A tryptophan lies on one of the helices of this target, a DUF4145 domain-containing protein from Rhizobiaceae, amid a patch of nonpolar side chains bordered by charged ones. The design set against this surface is a helical minibinder of 63 residues. All structures and outcomes here come from a structure prediction model rather than from measurement, and real binding may differ.

Target sequence: MVNFETATYDELDEHAMQQLVMDNSAVSAILRGHLFVEGVIEQLVRRALPKPDAIMGKGNLNFDMKIDLARALDVLSDQHVSQFRAINRIRNRYAHDAGYQVTVAELNAFKFDWAESQNKAFEVSVARGPDEAARIATVFLCWEALSLIKTPIDTGSVG

Starting binder sequence: SIEELVEELIEKAKPKSKEKLSKYYKAAKEKGKDDELILAVFIVYLEPHGDFELAKEYFRRMN

That tryptophan is the target's Trp143, and the binder's third helix meets it with Val41, Val44 and Tyr45. The binder's second helix offers lysines to the target's Asp10, Asp13 and Glu14, while its fourth helix lies against the target's Lys120. Each mutant makes a single substitution in the best design so far and is compared with it.

The first mutant, Glu47 to Asp, is predicted to bind about as well as the starting design. Glu47, on the third helix, hydrogen-bonds to the target's Ser117. Aspartate keeps the charge but is a methylene shorter and finds no stable partner. The bond seems to contribute little, and with nothing gained, Glu47 stays.

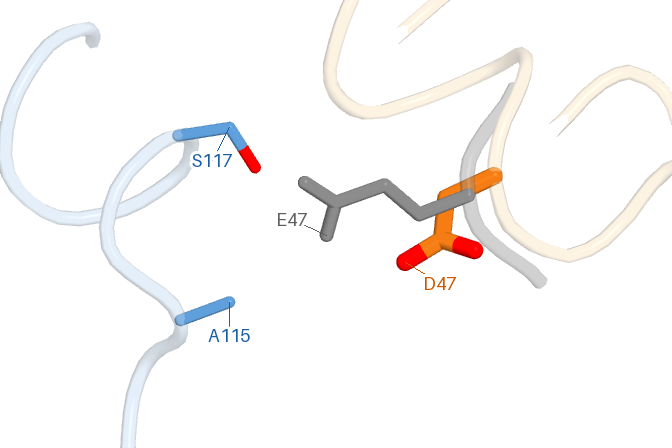
Glu47 to Asp, with the old side chain in gray, the new one in orange and the target's Ala115 and Ser117 in blue. Dashes in these pictures mark polar contacts in a single prediction; only those that persist from model to model count as bonds in the text.

Val44 to Tyr is predicted to bind far more weakly. The valine nestles among the target's Ser117, Gln118, Phe140 and Trp143, and with tyrosine there the binder can no longer be placed with confidence. A space that suits a small branched side chain probably has no room for a phenol ring.

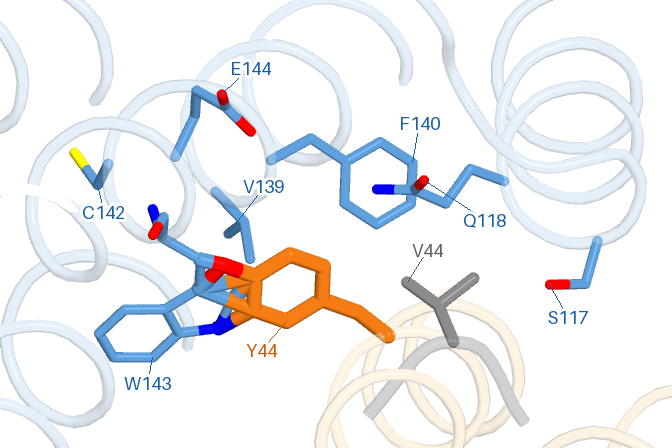
Val44 to Tyr, among target residues including Ser117, Gln118, Phe140 and Trp143.

With Phe59 to Trp, on the fourth helix, the mutant comes out behind in the prediction. Either ring rests on the target's Glu116, Ser117 and Lys120. Elsewhere, the binder's Lys33 gains contact with the target's Glu132, while its Asn63 loses a hydrogen bond to Lys120. The larger ring reaches no new partner and may disturb the binder's nearby C-terminus.

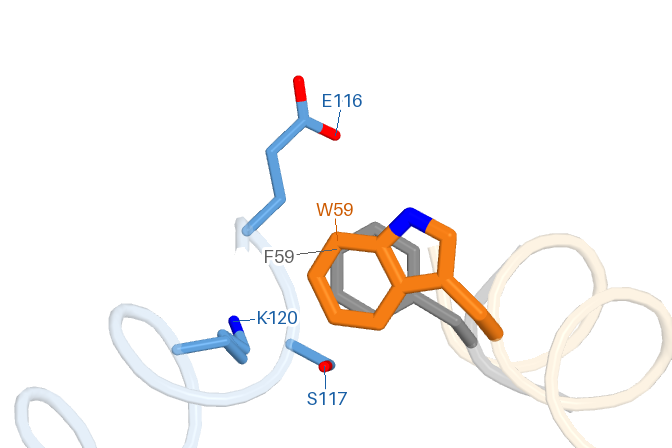
Phe59 to Trp, beside the target's Glu116, Ser117 and Lys120.

Phe42 to Tyr underperforms by a wide margin in silico. Phe42, on the third helix, lies against the target's Met17, which the tyrosine only grazes. A new contact between the binder's Lys31 and the target's Met22 does not make up the difference. The only addition is a hydroxyl, so the likely trouble is a polar group forced into close, nonpolar surroundings.

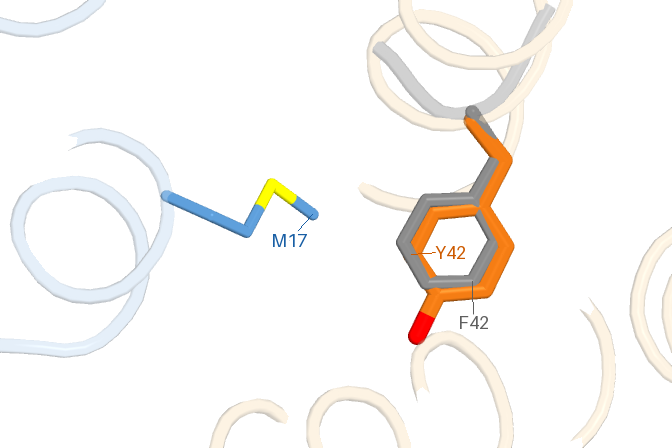
Phe42 to Tyr, with the target's Met17.

At the C-terminus, Asn63 to Gln is predicted to bind worse. Asparagine hydrogen-bonds to the target's Lys120, whereas glutamine makes no lasting contact with the target. Both carry an amide, which suggests that the longer, more flexible side chain holds it in a less useful place.

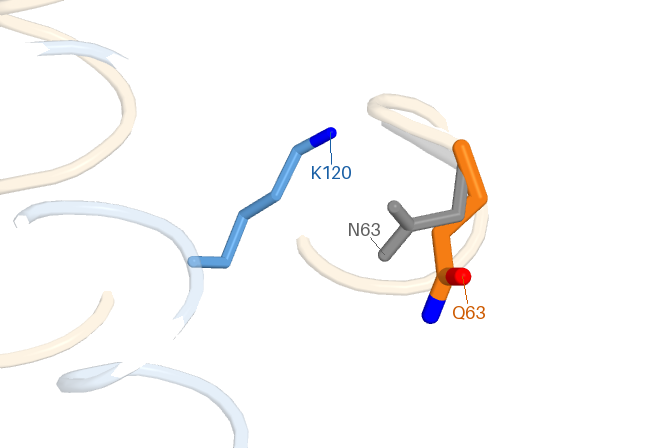
Asn63 to Gln, with the target's Lys120.

Val44 to Trp comes out far behind in the prediction. Valine's fit against the target's Phe140 and Trp143 again gives way to a complex with no reliable arrangement. Tyrosine and tryptophan fare alike, pointing to bulk as the problem: extra hydrophobic surface is little use if it holds the helices apart.

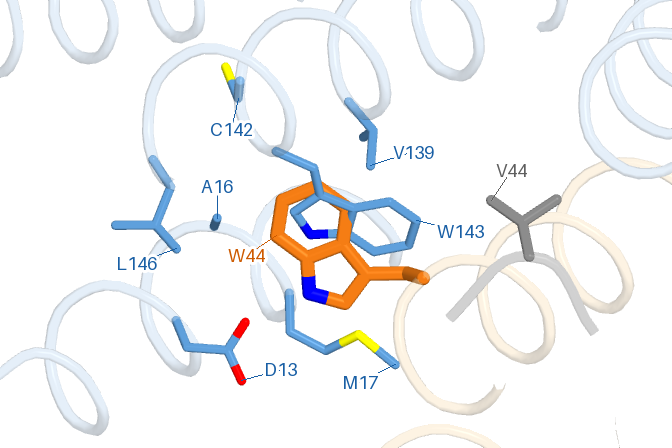
Val44 to Trp, laid onto the earlier design's pose, with target residues including Met17, Val139, Trp143 and Leu146.

Next door, Tyr45 to Pro is predicted to bind much more weakly. The tyrosine rests on the target's Met17 and Trp143 and hydrogen-bonds to its Asp13. Proline keeps the nonpolar contacts but loses the bond. The surrounding packing also shifts: the binder's Ala40 and Pro48 gain contacts while its Ala27 and Leu37 lose some. Lacking a backbone amide hydrogen, proline may distort the third helix as well.

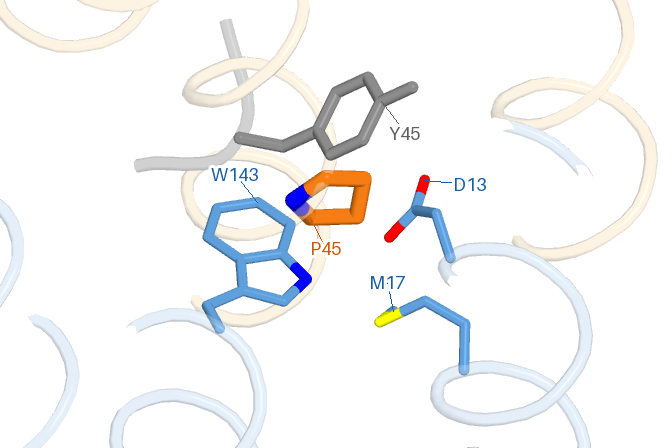
Tyr45 to Pro, with the target's Asp13, Met17 and Trp143.

Leu21 to Glu, on the second helix, underperforms badly in silico. The leucine only brushes the target's Met17, yet with glutamate the model finds no convincing placement for the binder. So slight a contact does not explain the result. Leu21 may help hold the binder's own helices together, a job poorly suited to a charged side chain.

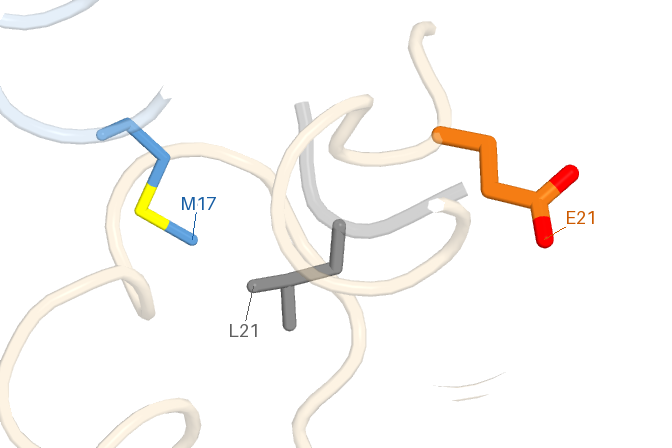
Leu21 to Glu, superimposed on the earlier design's pose, with the target's Met17.

Asp34 to Ser comes out level in the prediction. Asp34, in the loop before the third helix, forms a salt bridge with the target's Arg128, which serine scarcely reaches. The binder's Glu36 loses its bridge to that arginine too. In exchange, the backbone of the binder's Gly32 hydrogen-bonds to Arg128, and its Lys33 meets the target's Glu132. These changes may roughly cancel, and Asp34 is retained.

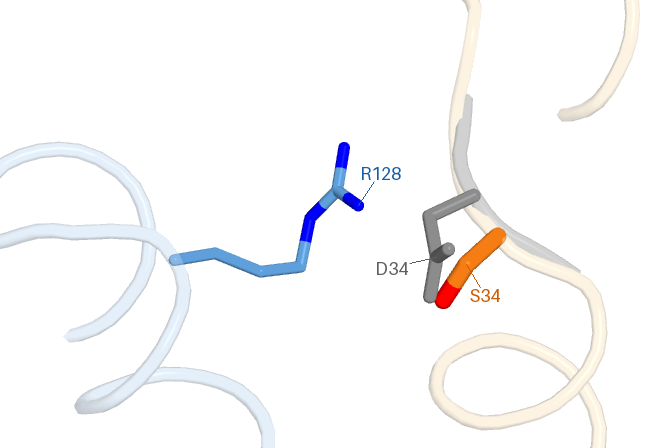
Asp34 to Ser, with the target's Arg128.

At the same position, Asp34 to Tyr is predicted to bind far worse. Where aspartate pairs with the target's Arg128, tyrosine leaves the whole docking uncertain. Serine gives up that salt bridge at no evident cost, so the lost charge is unlikely to be the full reason. More plausibly, this loop cannot accommodate a large ring.

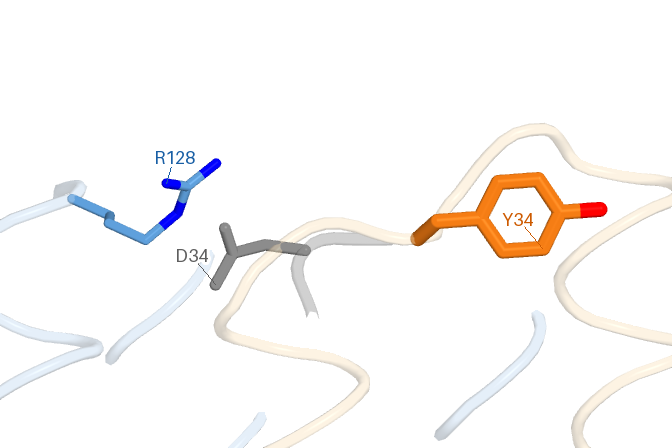
Asp34 to Tyr, with the target's Arg128.

Tyr45 to Leu falls far behind the best design so far in the prediction. Leucine still touches the target's Met17 but reaches neither Trp143 nor Asp13. The binder's Ala27 shifts from the target's Val21 to Met22, and despite other new contacts, its Leu37 and Asn63 let go of the target's Ile136 and Lys120, respectively. Taken with proline, this suggests that the position needs tyrosine's combination of a broad ring and a hydrogen-bonding tip.

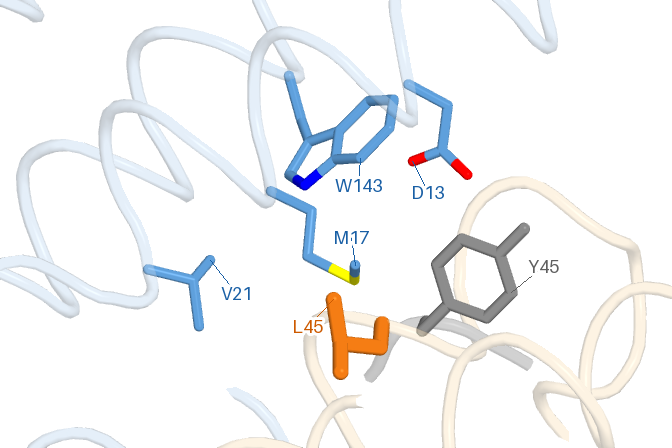
Tyr45 to Leu, with the target's Asp13, Met17, Val21 and Trp143.

Glu36 to Asp, early in the third helix, is predicted to bind more weakly. Glutamate lays its methylenes against the target's Val124 while its carboxylate pairs with Arg128. Aspartate preserves the salt bridge but loses Val124, and added packing of the binder's Asp34 against Arg128 does not compensate. Side-chain length appears to matter even when the charge is conserved.

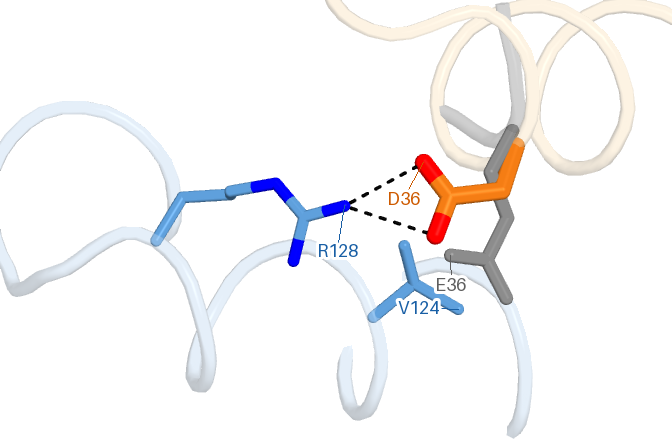
Glu36 to Asp, with the target's Val124 and Arg128.

Lys33 to Arg is predicted to bind more tightly. This loop lysine sits close to the target's Arg135, an unfavorable pairing of positive charges. Arginine has the same charge but also packs against Arg135. Flat guanidinium groups spread their charge and can stack on each other, which may explain the gain. This mutant replaces the starting sequence as the best design so far.

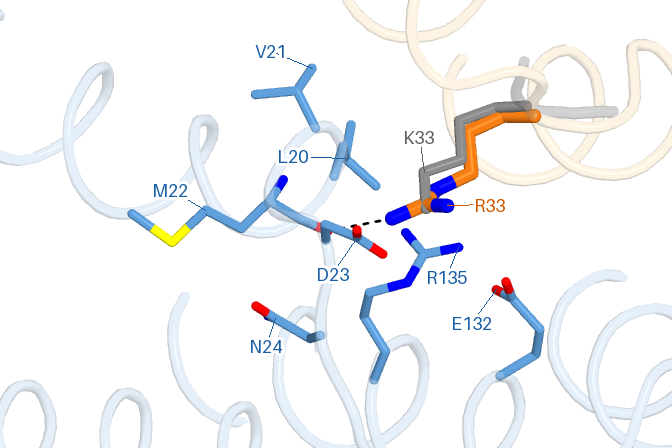
Lys33 to Arg, with target residues including Leu20, Met22, Asn24, Glu132 and Arg135.

On that background, Tyr24 to Phe is predicted to bind about equally well. In the Arg33 design, this second-helix tyrosine lies across the target's Glu14, Met17, Gln18 and Val21 and hydrogen-bonds to the Glu14 backbone. Phenylalanine keeps only Met17 and Val21, and the binder's Ala27 slips off Val21. The ring's nonpolar contacts seem to supply most of what the position offers. Tyr24 stays.

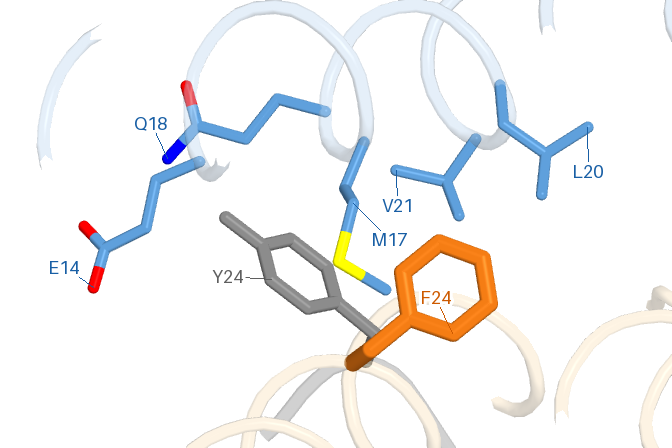
Tyr24 to Phe, with the target's Glu14, Met17, Gln18, Leu20 and Val21.

His49 to Arg outperforms the best design so far in silico. From the loop after the third helix, histidine hydrogen-bonds to the target's Asp13, and arginine turns that contact into a salt bridge. Histidine is mostly uncharged at neutral pH, so a full positive charge probably suits this acidic edge of the site better. Arg49 is carried forward with Arg33.

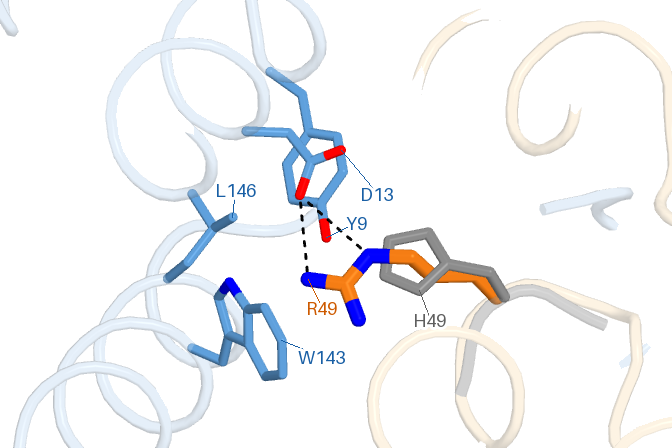
His49 to Arg, with the target's Tyr9, Asp13, Trp143 and Leu146.

Ala28 to Leu, on the second helix, comes out neither ahead nor behind in the prediction. Alanine makes only glancing contact with the target's Val21, whereas leucine settles against both Leu20 and Val21. The binder's Arg33 also gains packing against the target's Glu132, but its Tyr24 loses the hydrogen bond to the target's Glu14 backbone. The extra contact may be offset by small shifts nearby, and Ala28 is kept.

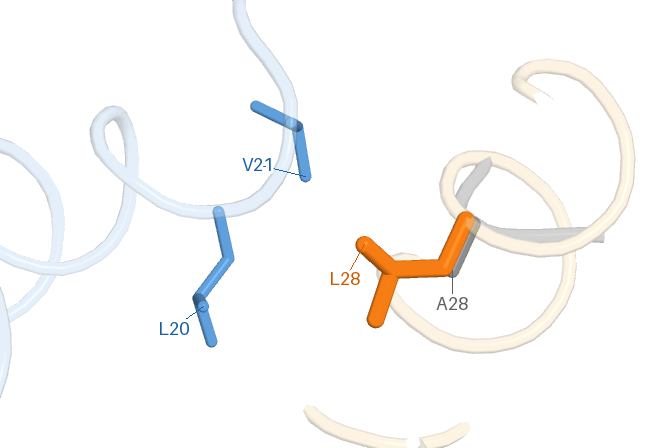
Ala28 to Leu, with the target's Leu20 and Val21.

Phe59 to His leaves predicted binding essentially unchanged. Phenylalanine touches the target's Glu116, Ser117 and Lys120, while histidine touches only Lys120. A smaller, more polar ring may be adequate on this polar stretch. Given the tryptophan result, the position seems to tolerate a smaller ring more readily than a larger one. The substitution is not adopted.

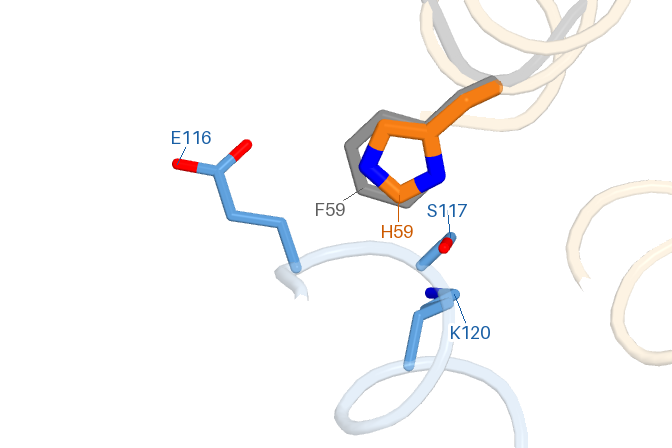
Phe59 to His, with the target's Glu116, Ser117 and Lys120.

The best design overall combines Lys33 to Arg with His49 to Arg. It is predicted to bind far better than the starting design, and its interface is modelled with confidence.

Final binder sequence: SIEELVEELIEKAKPKSKEKLSKYYKAAKEKGRDDELILAVFIVYLEPRGDFELAKEYFRRMN

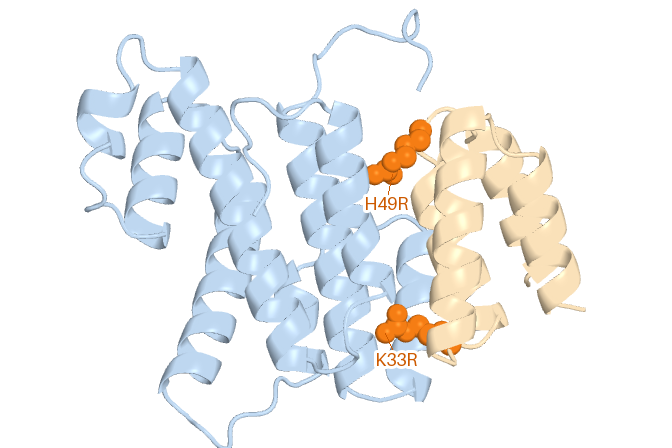
The whole final complex, with the target in pale blue, the binder in pale orange and the substituted side chains, Arg33 and Arg49, as orange spheres.

In the final model, the binder's Arg49 shares the target's Asp13 with its own Lys20 and Tyr45. At the other end of the third helix, Arg33 remains near the target's Arg135, but it also forms a salt bridge with Glu132 and hydrogen-bonds to the target's Asn24 and the backbone of Leu20 and Met22. These polar partners offer another possible reason why arginine does well beside a like charge.

What the predictions favor against this target is, first, a closely fitted helix across the nonpolar patch around its Met17, Ile136, Phe140 and Trp143. On the binder, that means a compact Val44, a nonpolar ring at Phe42, and Tyr45 with both its ring and its hydroxyl. The binder's Leu37, Ala40 and Val41 complete this face, though no mutant tests them. Around the patch, the predictions favor long charged side chains: arginine at binder positions 33 and 49, and glutamate at 36 to reach both Val124 and Arg128 on the target. They also prefer asparagine to glutamine at binder position 63, facing the target's Lys120.

The binder has some latitude at positions 24, 28 and 47, and can take serine at 34 or histidine at 59, though none of these substitutions improves predicted binding. The changes the predictions argue against are large rings at 44 or 34, tryptophan at 59, a hydroxyl on the ring at 42, proline or leucine at 45, and an acid in place of Leu21.